# Substitutions in a nanobody against a bacterial CopG-like protein

The starting design is a 121-residue nanobody, modelled against a largely helical stretch of a bacterial CopG-like DNA-binding protein.

Target sequence: MGTLTIRLPDDKHTRLKELAQSRGISINKLIEELSTIALAEFDTHTRFKAMAATGNREEGLKILAKLDDLTK

Starting nanobody: QVQLQESGGGLVQAGGSLRLSCAASGRDSIFPSMGWYRQAPGKERELVATILLFGSIFYADSVRGRFTIARDNAKNTVYLQMNSLNPEDTAVYYCNAKVKLPGRGERGDYWGQGTQVTVSS

Numbering runs sequentially along each chain, with no antibody scheme applied. All structures and effects here come from a structure prediction model, and real binding may differ.

CDR2 supplies much of the interface. The backbone of binder residues 53 to 56 hydrogen-bonds to target E41, while binder F54 and F58 cover mostly nonpolar patches on either side. In CDR1, D28 meets target R23 and P32 rests on target I37 and L70. CDR3 contributes K98 and K100, and framework D61 forms a salt bridge with target R57.

## Round 1: F58->M

F58->M in CDR2 is computed to be strongly unfavorable. The phenylalanine lies against target H45, F48 and L64, whereas the methionine variant cannot be placed reliably. Methionine is also hydrophobic, so the loss suggests that this patch needs a broad, rigid ring. The starting design remains the current lead.

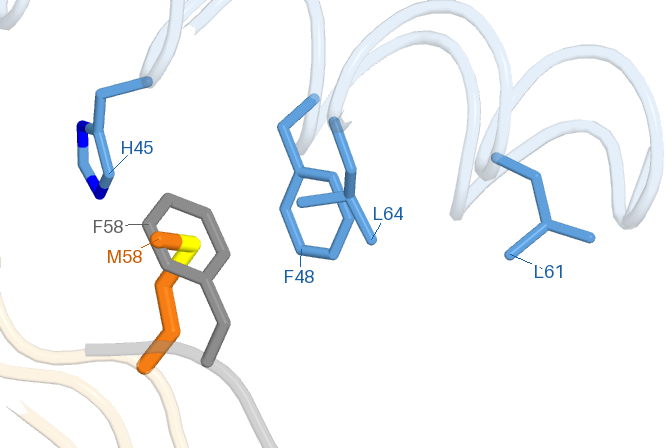
F58->M near target H45, F48, L61 and L64, with the old side chain gray, the new one orange and target residues blue. These views use one predicted model apiece and draw its polar contacts as dashes; the text counts only contacts that most of the models share.

## Round 2: S56->E

S56->E in CDR2 underperforms the current lead by a wide margin in silico. The serine hydrogen-bonds to target E41 and H45, and with glutamate no dependable complex emerges. A second carboxylate probably repels E41, which the loop otherwise cradles.

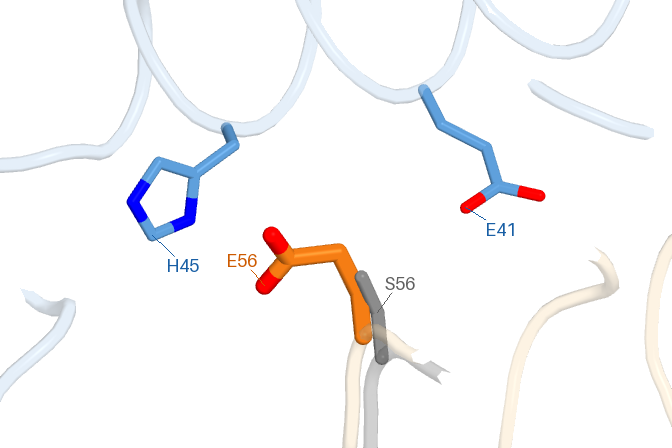
S56->E beside target E41 and H45.

## Round 3: S33->Y/L53->W/F58->L

This combination is predicted to impair binding severely. Binder S33 in CDR1 has no stable contact, L53 in CDR2 bonds to target E41 through its backbone, and F58 covers the patch around target F48. The variant's placement is uncertain. Losing the ring at 58 may contribute, but so may either bulky addition.

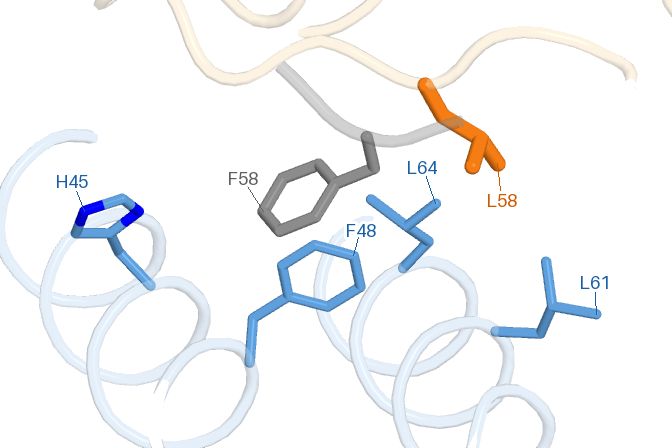
F58->L with target H45, F48, L61 and L64.

## Round 4: L52->G

L52->G in CDR2 is computed to be unfavorable. Leucine leans on target E41, which glycine only grazes. Binder D28 also loses its packing against target R23, and binder K100 against target I37. The leucine plausibly both fills space and steadies the loop, so its removal is felt farther away.

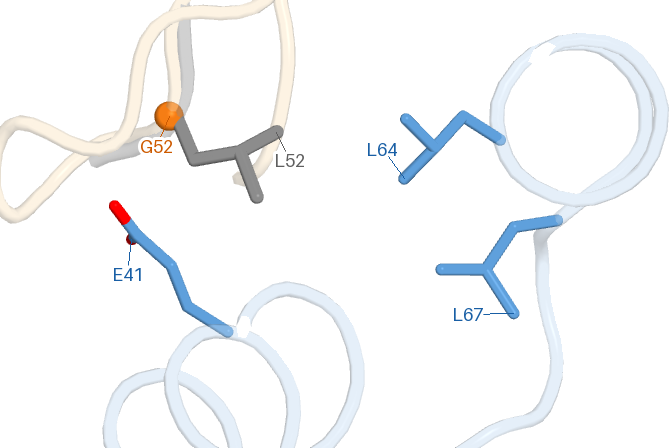
L52->G among target E41, L64 and L67.

## Round 5: G55->A/F58->T/K100->S

In silico, this set underperforms heavily. In the current lead, CDR2's G55 bonds through its backbone to target E41, F58 covers target F48 and its neighbors, and CDR3's K100 lies on target I37. The variant has no trustworthy binding mode. Alanine could strain the turn and the shorter side chains could leave gaps, but these effects cannot be separated.

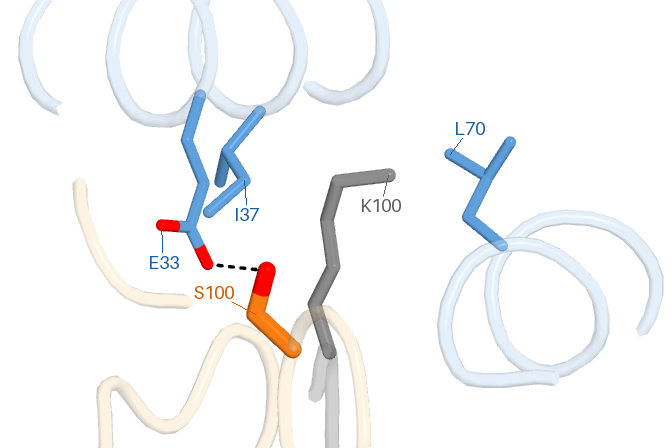
K100->S near target E33, I37 and L70.

## Round 6: F58->N

F58->N is predicted to impair binding greatly. The ring against target H45, F48 and L64 gives way to a small polar amide, and the model no longer settles on an arrangement. As with methionine, the likely cause is poor coverage of a mostly nonpolar surface.

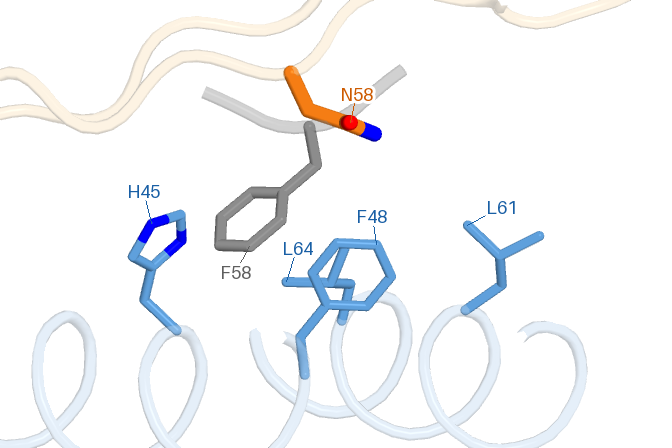
F58->N facing target H45, F48, L61 and L64.

## Round 7: L53->N

L53->N in CDR2 underperforms in silico. The leucine's only steady contact is a backbone hydrogen bond to target E41, which asparagine could in principle keep, yet the variant's position is uncertain. The contacts do not explain this result.

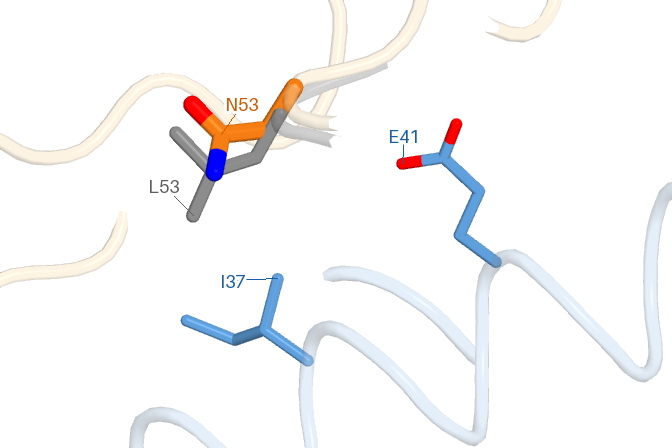
L53->N beside target I37 and E41.

## Round 8: S29->V/L52->Y/L53->F

Together these substitutions are computed to be highly unfavorable. Binder S29 in CDR1 only brushes target R23, while L52 and L53 both engage target E41. No reliable complex forms in the model. Adjacent aromatic rings may crowd CDR2, although no one substitution can be blamed.

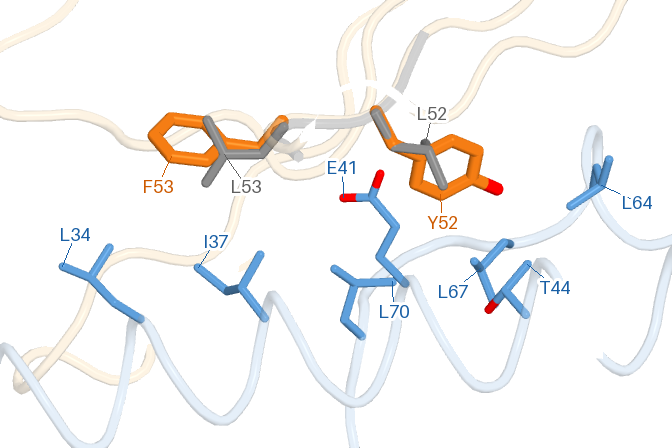
L52->Y and L53->F among target I37, E41, T44, L64 and L67.

## Round 9: P32->N

P32->N in CDR1 is predicted to impair binding. Proline rests on target I37 and L70, whereas asparagine scarcely reaches I37. Binder L52 picks up target L67 and binder R107 picks up target K72, but binder D28, K98 and K100 lose packing against target R23, L67 and I37, respectively. A rigid, nonpolar ring appears to suit this spot better than an amide.

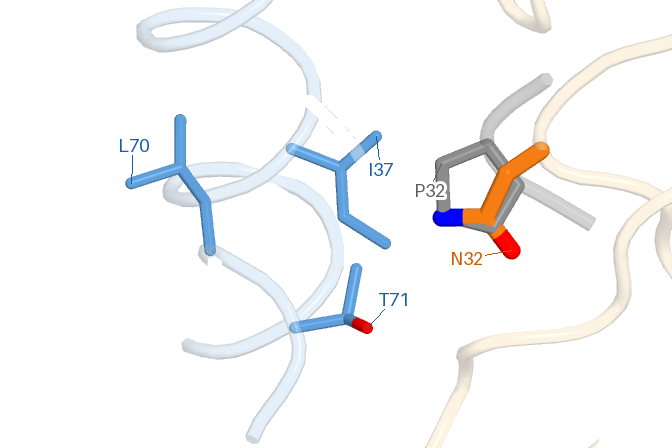
P32->N near target I37, L70 and T71.

## Round 10: S29->V/F58->N/K98->R

This trio falls far short of the current lead in silico. Besides altering the lightly engaged S29 and removing the ring at 58, it replaces CDR3's K98, which packs against target A65 and L67 and bonds to the A65 backbone. The resulting placement is unreliable. F58->N is very damaging alone, so little can be learned about the other substitutions.

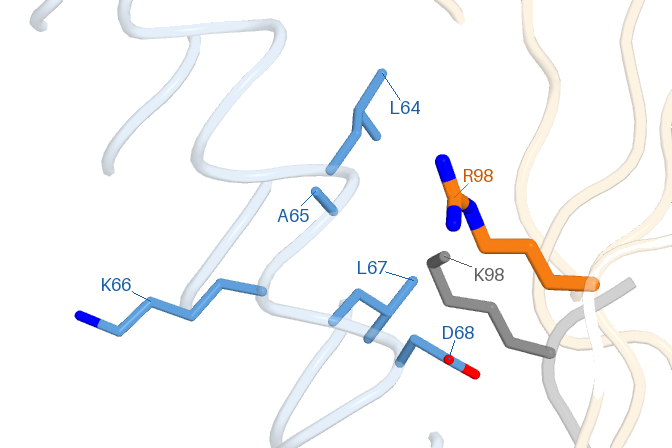
K98->R alongside target L64, A65, L67 and D68.

## Round 11: K98->H

K98->H is computed to be very unfavorable. With lysine's contacts to target A65 and L67 no longer assured, the model finds no convincing fit. Histidine is shorter, stiffer and mostly neutral, and probably cannot reach the backbone carbonyl as lysine does.

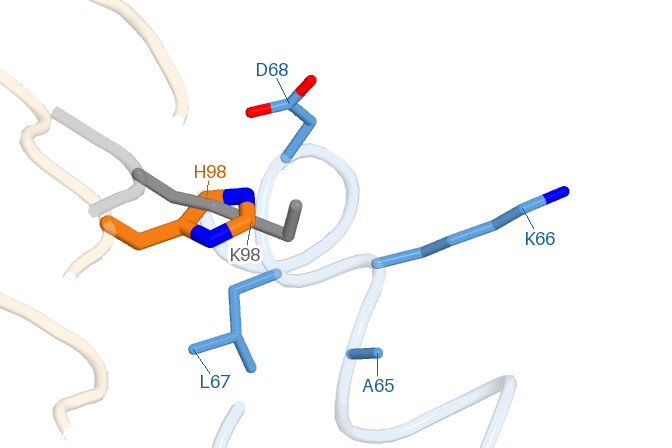
K98->H alongside target A65, K66, L67 and D68.

## Round 12: F54->V

F54->V in CDR2 is predicted to impair binding sharply. Phenylalanine spans target I37, A38 and E41 and bonds to E41 through its backbone; with valine, the docking is doubtful. Valine may be too short, or its branching next to the backbone may distort the turn.

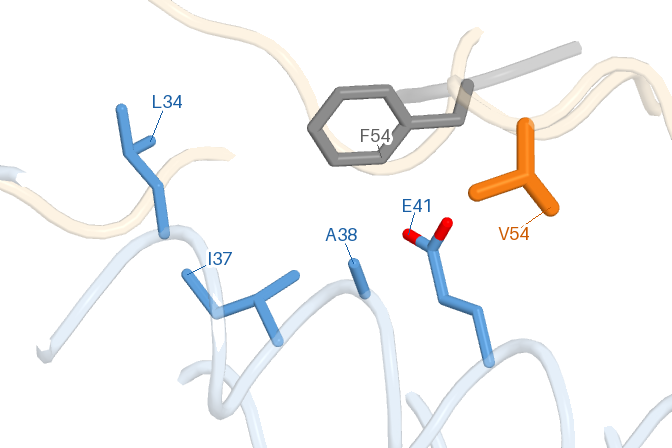
F54->V over target L34, I37, A38 and E41.

## Round 13: D28->Q/F54->W/S56->N

The combination underperforms markedly in silico. It alters binder D28 at target R23, F54 at target I37 and A38, and S56 at target E41 and H45, leaving no well-defined complex. Larger side chains at 54 and 56 might disturb the loop around E41, but this is untested separately.

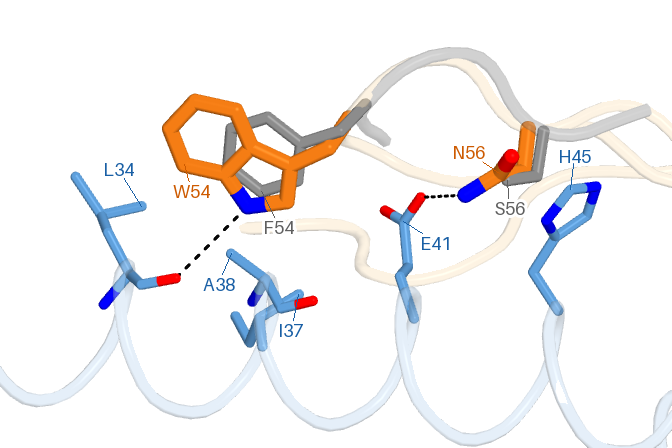
F54->W and S56->N around target I37, A38, E41 and H45.

## Round 14: D28->H

D28->H in CDR1 is computed to be about neutral. Histidine retains the packing and backbone hydrogen bond with target R23 and also touches target L19. The negative charge thus seems dispensable, perhaps because the bond uses the backbone. The starting design is still the current lead.

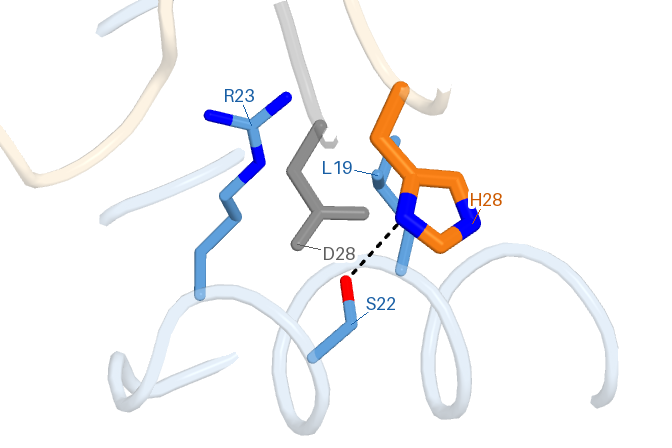
D28->H beside target L19, S22 and R23.

## Round 15: S33->R/F54->L/F58->W

This set is predicted to improve binding and becomes the current lead. Where serine made no stable contact, binder R33 lies along target L64 and L67 and forms a salt bridge with target D68, using both its aliphatic stem and its charged tip. Binder L54 gives up target I37 but keeps A38 and E41, including the backbone bond. Binder W58 retains target F48 and L64 and trades H45 for R57, consistent with a preference for a large ring.

The nanobody also shifts. Binder I30, P32 and L52 gain contacts with target L34, T71 and T44, respectively, while binder Y59 and D61 lose their interactions with target R57. The gain belongs to the whole set, since no substitution is isolated.

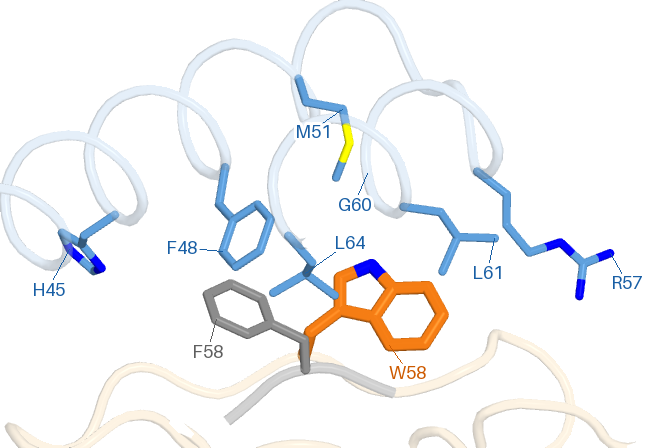
F58->W among target H45, F48, R57, L61 and L64.

## Round 16: S56->T

S56->T outperforms the current lead in silico and is carried forward. Threonine keeps the backbone and side-chain hydrogen bonds to target E41. The bond to target H45 gives way to packing against H45 and F48. The added methyl group likely fills a small space while the hydroxyl continues to serve E41.

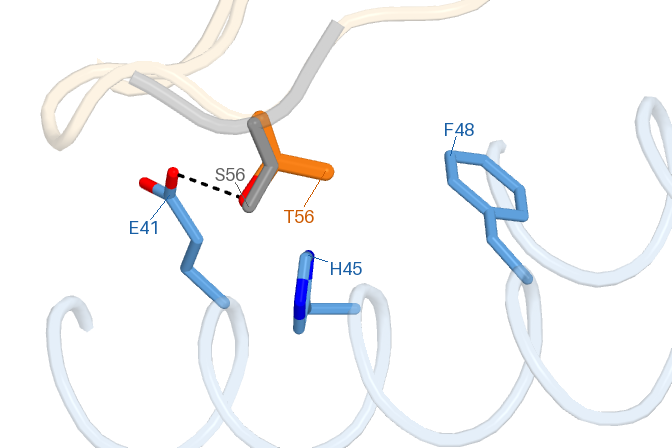
S56->T beside target E41, H45 and F48.

## Round 17: L52->M/G105->D/R107->L

These substitutions are computed to be unfavorable and are not kept. In CDR2, M52 adds target F48 to leucine's contacts with E41, T44 and L67. In CDR3, D105 packs on target T71 where glycine just skims K72. Binder L107 exchanges arginine's contact with target K72 for L70, and gains a backbone bond to target D68.

Elsewhere, CDR1 rearranges around target S22 and R23, binder R33 loses target L67, and binder K100 loses its packing on target K72. Less positive charge near target D68 may be costly, but the contacts give no clear explanation.

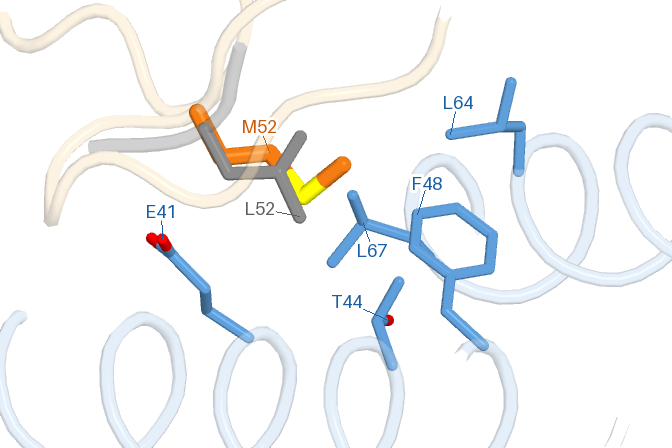
L52->M among target E41, T44, F48, L64 and L67.

## The resulting design

The best design overall carries S33->R/F54->L/S56->T/F58->W. It far outperforms the start in silico, and its interface is predicted with confidence.

Final sequence: QVQLQESGGGLVQAGGSLRLSCAASGRDSIFPRMGWYRQAPGKERELVATILLLGTIWYADSVRGRFTIARDNAKNTVYLQMNSLNPEDTAVYYCNAKVKLPGRGERGDYWGQGTQVTVSS

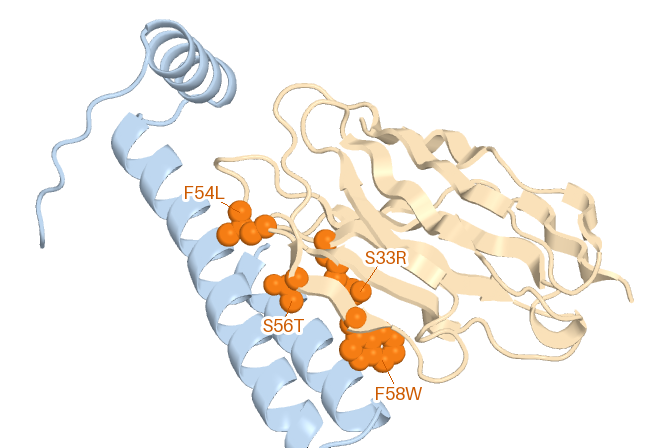
The whole final complex, with the target pale blue, the binder pale orange and the side chains that differ from the start as orange spheres.

## What the predictions favor

The predictions favor a CDR2 turn whose backbone surrounds target E41, with a small hydroxyl side chain at binder 56, preferably threonine. Binder 58 needs a large aromatic ring against target F48 and L64. Leucine serves at binder 52 and 53, and phenylalanine or, in the final combination, leucine at 54.

Around this core, the models favor proline at binder 32 against target I37, and lysine at 98. Arginine at 33, paired with target D68, is part of the best combination, in which binder K100 also pairs with target E33. Binder 28 accepts aspartate or histidine.

The substitutions to avoid, by these predictions, are glutamate at binder 56, nonaromatic residues at 58, valine at 54, glycine at 52, asparagine at 32 or 53, and histidine at 98.